Interviewer: We start with an antibody Fv against a PPOX class F420-dependent oxidoreductase from Micrococcales.

The target is: MRHELAEKADHEYVSLTTYRRTGEPVATPVWMVRDGDRLLVTTGGASGKVKRLRHTPRVSLAGCDARGRVAPDEVPATAHAVVDASPETRERLDAALKAKYGMKYRLLRLGRRKDAASVALVITDPEH

The starting design is: VH: QVQLVQSGAEVKKPGASVKVSCKASGYDILAMPMHWVRQAPGQGLEWMGYIDPDSGTAEYNQKFKDRVTMTRDTSTSTVYMELSSLRSEDTAVYYCARPDLTESGLAYWGQGTLVTVSS VL: DVVMTQSPLSLPVTLGQPASISCRSSQSLLDDDGDTLLHWFQQRPGQSPRRLIYKVSNRASGVPDRFSGSGSGTDFTLKISRVEAEDVGVYYCSQSVQLPKTFGGGTKVEIK

Structure prediction before any mutation:
């Protein structure tokens, strides 16, 4: 995995941009963790991100604040994202989120009671 | 300091082809799609399509899909639009444009390339 | 295709006075994320288009606050609260809810 992509997991929040079929960007702040040679994100299985990734797996990542605001000097990274619903990836993602975000992640899970509705986004270098 | 710099004006005869270039700087061209929009003299704006520079795939306006081809060269950060079987009504200024990272709409535009088709 | 209809086609305005431009779409511009994908562009004489407003009411960076957008459903309005000499040009509405992306026919603003 390229250094400029791997370093995005060092941020507390990352602005994840997915694209509409029209080519329009949609940016949302996410939590992101590193898992070896890939990055992982938790999201809802019926989310707009998942719908858009079905036709456009290219994504852009930029470190941001909790409101999704990106600093002027932040350099975005381009990546490829795949939806992964497997229990194995969910278990790895859950463990990594607990390790990185601690109590914040535990509080998020209390507000989220439908585990079957969550999927992982597996983020790797661009397929180019 | 995103910049989109297009190739110069062209004069073509009917039936010929034209290939307009758009060189991008100030960002990674793989990050954003590149759109093409044209404007006939004294007329409004017409969307032609976009290319995803990462995959090289494109979405074309059906009006042009048999005559337009969009390509890119990632090593030179350049996107191309080629329009074939030119007609006099293809006389227009051709713009490349891209969206912003997090906002909607075409935020950055090239300077435009005049293509004149005359017999 | 989504048809975008602007009125008026020509809008002479006295300096310092307000201007209002109407845009109507042939169908809703609401996407499945709850955003309304209606945008406004300004084209000054001899220049490339410039994004003014995105998603109905959001001013693009560097756009003066005398520009505002409003509307919902299929009816949208661009307002200039006090027209300045530099506002001369053609204004276009545009939709990006579906392909092909389409533009209105334009409204020419000029100082009378």
């Amino acid at each position: 995995m390229r250094h400029e992509l791997a370093e995005k997991a060092d941020h507390e929040y990352v602005s994840l941009t997915t694209y509409r079929r029209t080519g329009e960007p949609v940016a949302t702040p996410v939590w992101m963790v590193r898992d070896g040679d890939r990055l992982l994100v938790t999201t809802g299985g019926a989310s707009g991100k998942v719908k858009r990734l079905r036709h456009t797996p290219r994504v852009s990542l930029a470190g941001c604040d909790a409101r999704g605001r990106v600093a002027p000097d932040e350099v975005p990274a381009t990546a490829h994202a795949v939806v992964d619903a497997s229990p194995e990836t969910r278990e790895r993602l859950d463990a990594a989120l607990k390790a990185k975000y601690g109590m914040k992640y535990r509080l998020l899970r209390l507000g989220r009671r439908k585990d079957a509705a969550s999927v992982a986004l597996v983020i790797t270098d661009p397929e180019h | 300091q995103v910049q989109l710099v297009q190739s110069g004006a062209e004069v073509k005869k009917p039936g010929a082809s034209v290939k307009v270039s758009c060189k991008a700087s100030g960002y990674d061209i793989l990050a954003m799609p590149m759109h093409w929009v044209r404007q006939a003299p004294g007329q409004g704006l017409e969307w032609m399509g976009y290319i995803d520079p990462d995959s090289g795939t494109a979405e074309y306006n059906q009006k042009f899909k048999d005559r337009v081809t969009m390509t890119r060269d990632t090593s030179t950060s350049t996107v191309y639009m080629e329009l074939s079987s030119l007609r006099s009504e293809d006389t227009a200024v051709y713009y490349c444009a891209r969206p912003d990272l997090t906002e909607s709409g075409l935020a950055y535009w090239g300077q435009g390339t005049l293509v004149t088709v005359s017999s | 295709d989504v048809v975008m209809t602007q009125s008026p086609l020509s809008l002479p305005v006295t300096l310092g006075q307000p201007a209002s431009i109407s845009c109507r779409s042939s169908q809703s511009l609401l996407d499945d994320d709850g955003d309304t994908l209606l945008h406004w562009f300004q084209q000054r004489p001899g220049q490339s288009p410039r994004r003014l407003i995105y998603k109905v009411s959001n001013r693009a960076s560097g756009v003066p606050d005398r520009f505002s957008g409003s509307g919902s459903g299929t009816d949208f309005t661009l307002k200039i609260s006090r027209v300045e000499a530099e506002d001369v040009g053609v204004y276009y509405c545009s939709q990006s809810v579906q392909l092909p992306k389409t533009f209105g026919g334009g409204t020419k603003v000029e100082i009378k």

How does it sit?

Designer: All structures and outcomes here are computer predictions, not measurements. Numbering is sequential along each chain; binder residues carry HC or LC, and unlabelled ones are the target's. Both chains surround the stretch from Y19 to P25. HC also reaches R58 and H128, while aspartates in LC CDR1 face R20 and R52.

Interviewer: The first mutant combines HC P33Y and HC S55R. The proline rests against Y19 and G23; the serine has no lasting contact. Does this compromise binding?

Designer: No, it's a predicted improvement, and becomes the parent, our best design so far. HC Y33 touches G23, HC R55 finds no steady partner, and HC E59 gains a salt bridge to R21. The benefit may be indirect.

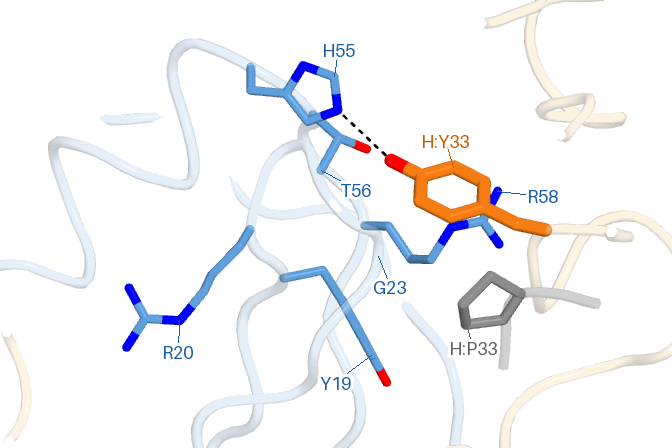
HC P33Y near target Y19, G23 and R58, with the old side chain gray, the new one orange and target residues blue. The close-ups each come from a single predicted structure, whose polar contacts are dashed; the text counts only contacts that most of the models share.

Interviewer: In the parent, HC L101 touches T78 and its backbone bonds to Y19, while LC D32 pairs with R20 and K51. What should HC L101Y with LC D32Q do?

Designer: No real effect is expected, so the parent stays. The tyrosine meets T17 and P76, and the glutamine loses the salt bridges. Extra contacts from HC Y33 may compensate.

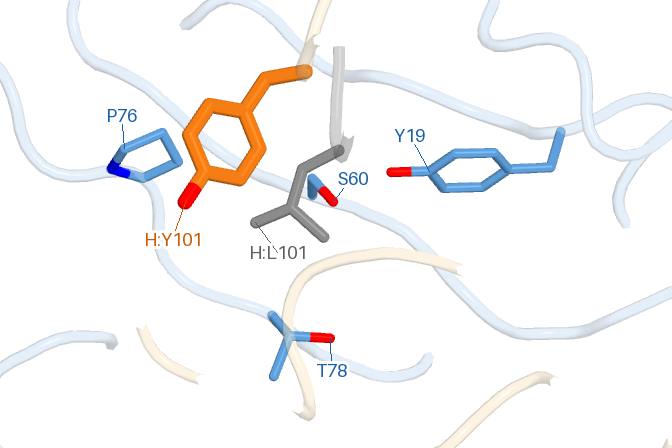
HC L101Y beside target Y19, P76 and T78.

Interviewer: HC P99 now has no stable contact. Is HC P99N worth keeping?

Designer: Yes, predicted binding improves, so it carries forward. The asparagine hydrogen-bonds to E24, as does the HC G105 backbone. Replacing proline probably helps by supplying a donor and freeing the loop.

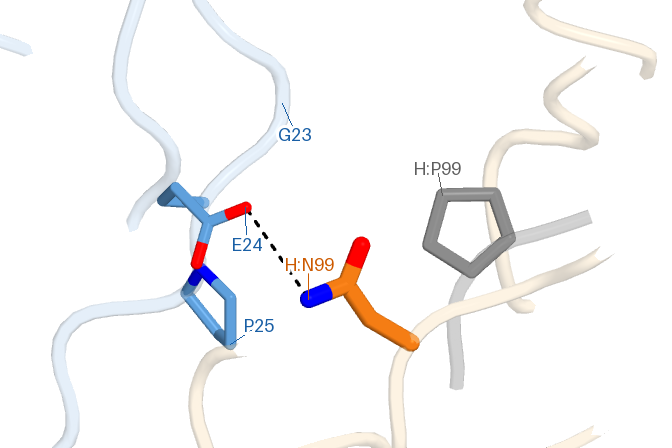
HC P99N beside target G23, E24 and P25.

Interviewer: Does HC N99P, at that E24 contact, compromise binding when paired with LC L99A, whose leucine lies against R21 and T22?

Designer: Yes, the prediction is worse. Both of those bonds to E24 disappear, and the alanine only grazes T22. That fits the previous result, though the lost leucine may contribute.

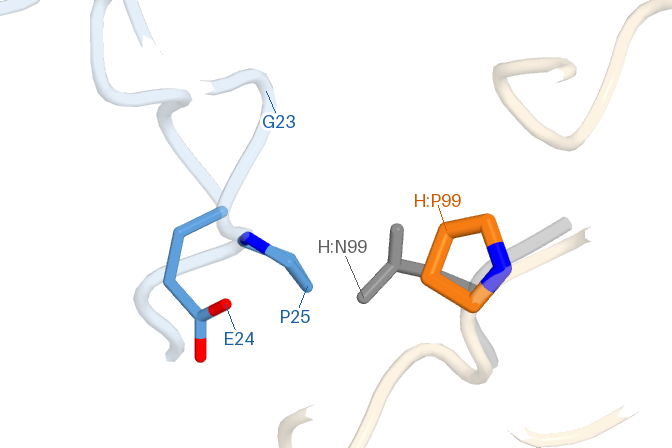
HC N99P beside target G23, E24 and P25.

Interviewer: HC R55 now leans on P57, and HC S104 hydrogen-bonds to E24. What do you expect from HC R55V with HC S104W?

Designer: Much weaker predicted binding. No reliable pose emerges, so there are no contacts to interpret. Tryptophan may be too bulky beside E24, but the valine could share the blame.

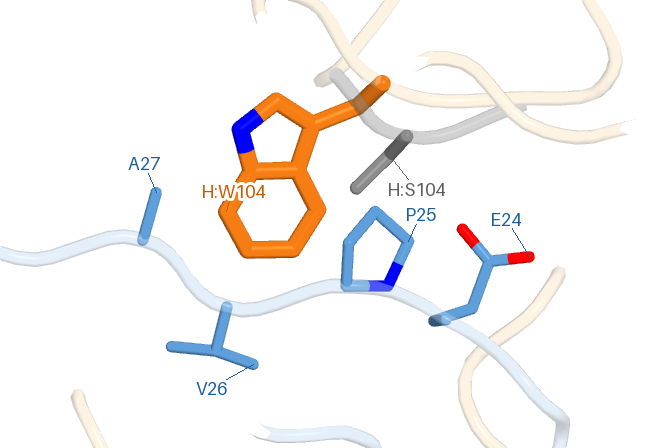
HC S104W overlaid on the parent's pose, near target E24 to A27.

Interviewer: HC Y50 covers R21 and T22 and bonds to R21's backbone, HC D52 pairs with R58, and HC N99 bonds to E24. Are HC Y50H, HC D52G and HC N99G worth adopting?

Designer: Not especially; predicted binding barely changes. Histidine keeps T22, and both glycines lose contact. HC Y33 reaches T56 and HC P53 meets R58, perhaps offsetting the losses.

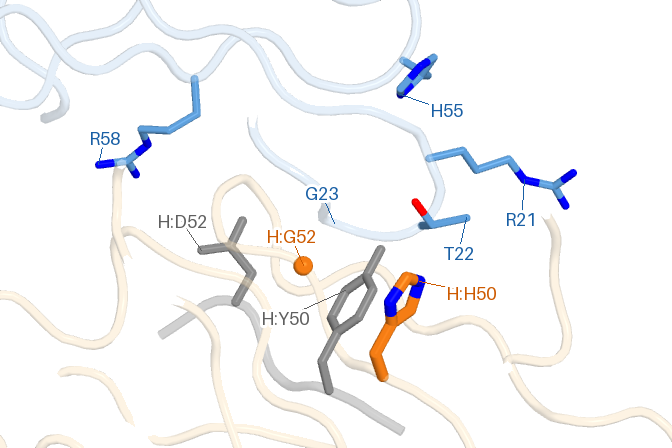
HC Y50H and HC D52G near target R21, T22 and R58.

Interviewer: Take HC Y50W, HC D54G, HC S104T and LC D33R. Besides the tyrosine and serine contacts, these involve HC D54's bonds to H80 and H128 and LC D33's salt bridges to R20 and R52. Does binding suffer?

Designer: Yes, severely in the prediction. Tryptophan keeps only the R21 backbone bond, glycine skims E127 and H128, and threonine touches E24 without bonding. LC R33 meets V26 and brings positive charge toward two arginines, a plausible but unisolated cause.

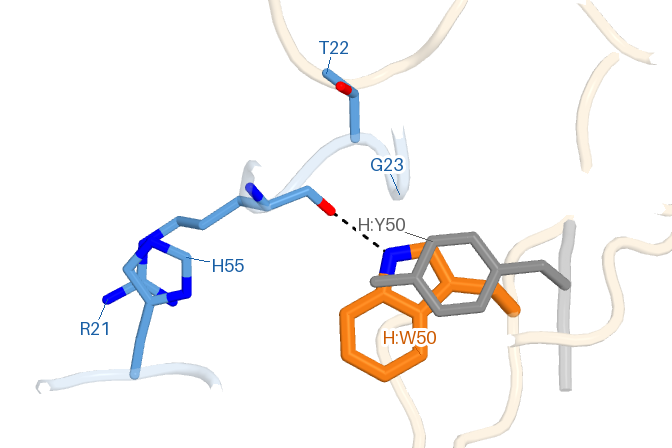
HC Y50W near target R21, T22 and G23.

Interviewer: HC A31 bonds to R58 through its backbone. What about HC A31G, with HC D52K and HC S104A at the R58 and E24 contacts?

Designer: Binding is expected to stay about level. Glycine preserves the backbone bond, lysine brushes H55 and T56, and alanine hardly reaches E24. Apparently neither the salt bridge nor the serine hydroxyl is essential.

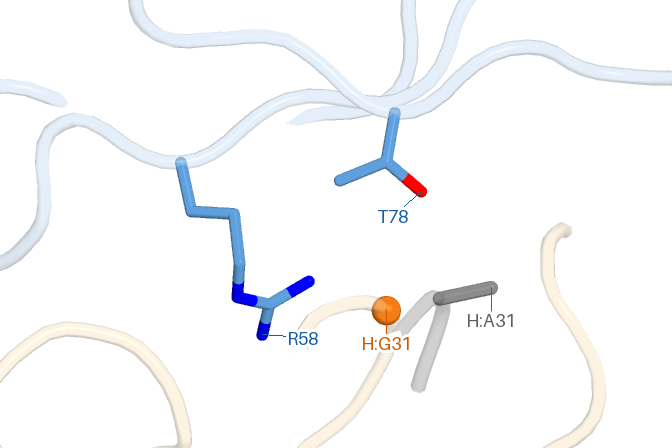
HC A31G beside target R58 and T78.

Interviewer: HC M32 touches Y19, HC L101 now touches P76, HC A107 has no steady partner, and LC K101 engages T22 and E24. Would you keep HC M32A, HC L101V, HC A107L and LC K101R?

Designer: Yes, predicted binding improves greatly, making this the parent. The arginine retains the T22 backbone bond and E24 salt bridge, while the other three make little or no contact. HC Y33 settles against Y19, and HC D54 gains P126 and E127. Smaller side chains may allow closer seating, but no single mutation can take credit.

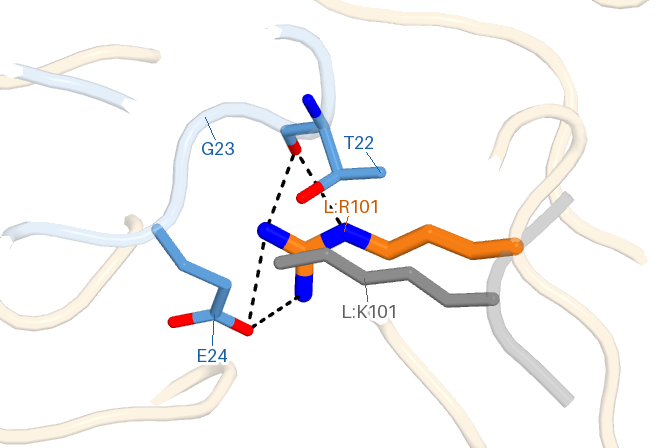
LC K101R beside target T22, G23 and E24.

Interviewer: LC H39 only grazes E24. Does LC H39Q compromise binding?

Designer: No, it's predicted to match the parent, which stays. Glutamine is equally peripheral, probably explaining the indifference.

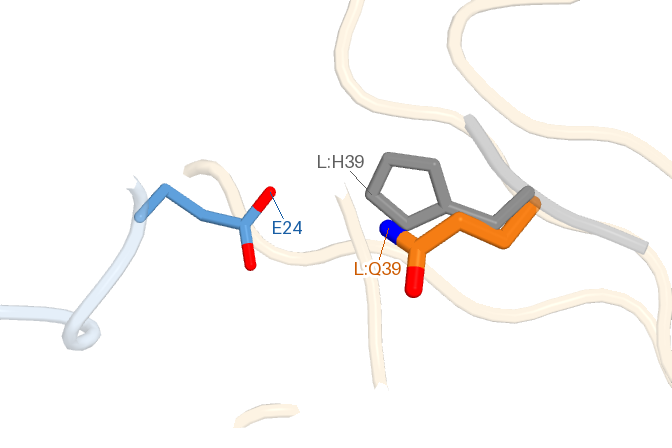
LC H39Q near target E24.

Interviewer: HC Y50 now spans R21 to G23, and HC D52 still pairs with R58. What follows from HC Y50L with HC D52E?

Designer: Binding is expected to fall sharply. Leucine keeps only T22, and glutamate bonds to T56. HC D54 turns to R58, abandoning P126 and E127. Since other mutants tolerate losing the salt bridge, I suspect the missing ring or that rearrangement.

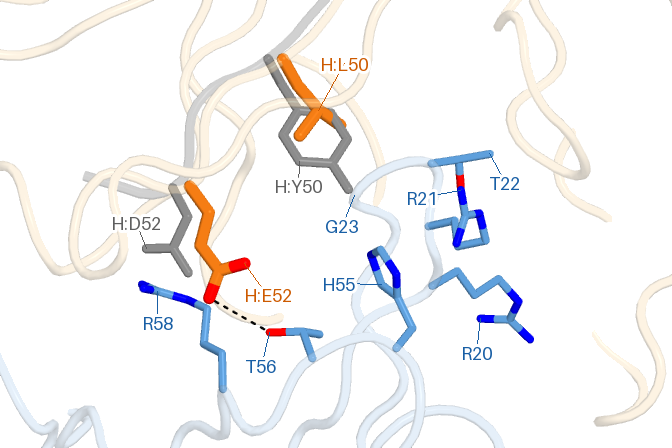
HC Y50L and HC D52E near target R21, T22, T56 and R58.

Interviewer: HC L30 contacts R58 and H128, HC R55 lies against P57 and H80, and LC L37 touches R20. Are HC L30Y, HC R55L and LC L37D worth keeping?

Designer: Yes, predicted binding improves, and all three carry forward. Both HC replacements keep their partners, and HC V101 gains a backbone bond to Y19. Yet LC D37 sits near the like-charged E24, so the contacts don't fully explain the gain.

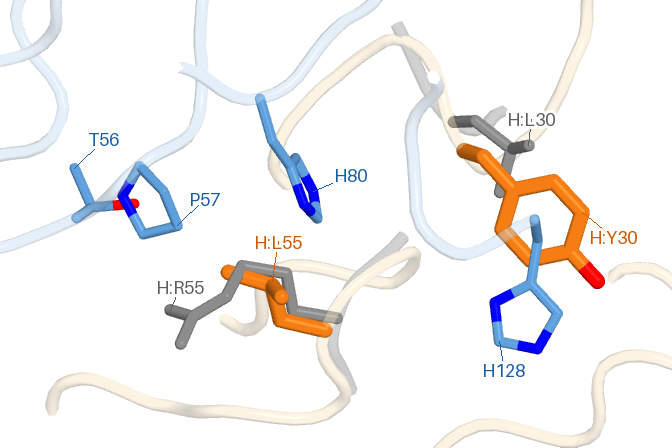
HC R55L and HC L30Y near target P57, H80 and H128.

Interviewer: Do HC Y50N, HC D54N, HC N99Q and HC S104R compromise binding? The parent's residues hold, respectively, R21 to G23, H80 and P126 to H128, G23's backbone, and E24.

Designer: Yes, the prediction is far worse, with no dependable pose. Disturbing so many contacts together hides which matters most.

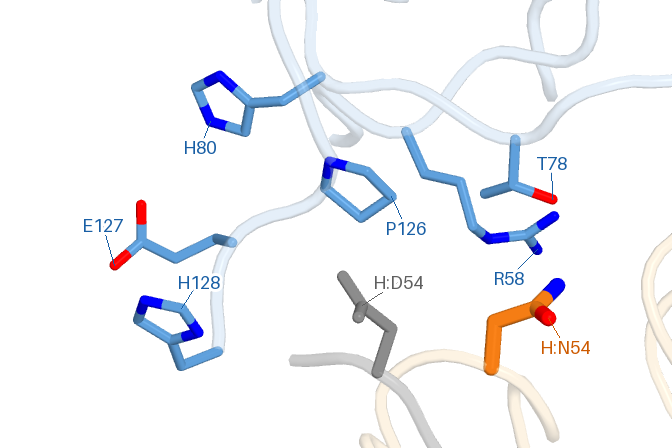
HC D54N near target H80, P126, E127 and H128.

Interviewer: HC Y30 contacts R58 and H128, HC Y50 spans R21 to G23, and LC D33 engages R20, R52 and V26. What should HC Y30F, HC Y50K and LC D33T do?

Designer: They're expected to weaken binding greatly. HC F30 retains only H128, and lysine only the R21 backbone bond. Threonine still touches V26 but trades the salt bridges for a hydrogen bond to R20. Lost aromatic packing and charge pairing are plausible causes.

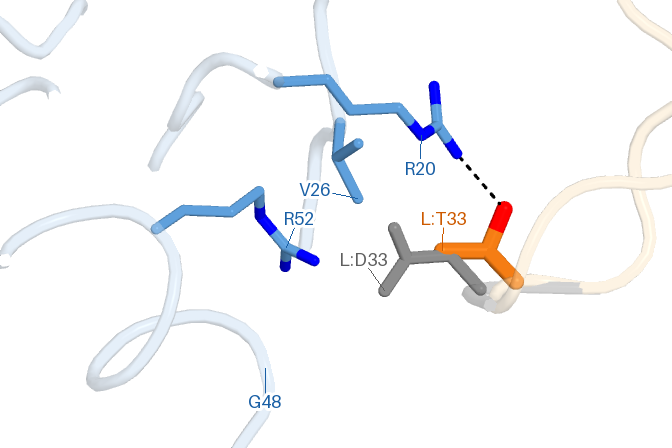
LC D33T near target R20, V26 and R52.

Interviewer: Which design comes out best?

Designer: The parent that gains HC L30Y, HC R55L and LC L37D. It has a confidently modelled interface and far better predicted binding than the start.

Its sequence is: VH: QVQLVQSGAEVKKPGASVKVSCKASGYDIYAAYMHWVRQAPGQGLEWMGYIDPDLGTAEYNQKFKDRVTMTRDTSTSTVYMELSSLRSEDTAVYYCARNDVTESGLLYWGQGTLVTVSS VL: DVVMTQSPLSLPVTLGQPASISCRSSQSLLDDDGDTDLHWFQQRPGQSPRRLIYKVSNRASGVPDRFSGSGSGTDFTLKISRVEAEDVGVYYCSQSVQLPRTFGGGTKVEIK

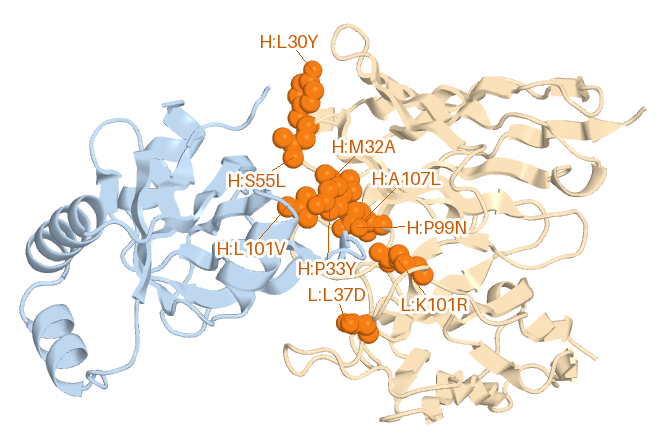
The final complex, with the target pale blue, the binder pale orange and side chains differing from the start as orange spheres.

Interviewer: So what does this target want?

Designer: The predictions favor close coverage of Y19 to E24: tyrosines at HC 33 and HC 50, asparagine rather than proline at HC 99, leucine at LC 99, and a positive side chain at LC 101. They favor aspartate at LC 33 for R20 and R52, and at HC 54 for H80 and the C-terminal tail. Small residues at HC 32 and HC 101 accompany the largest gain.

Avoid enlarging HC S104, removing either of those aspartates, or replacing HC Y50, where only histidine appears tolerated. These warnings come from combined mutations, so each remains an inference.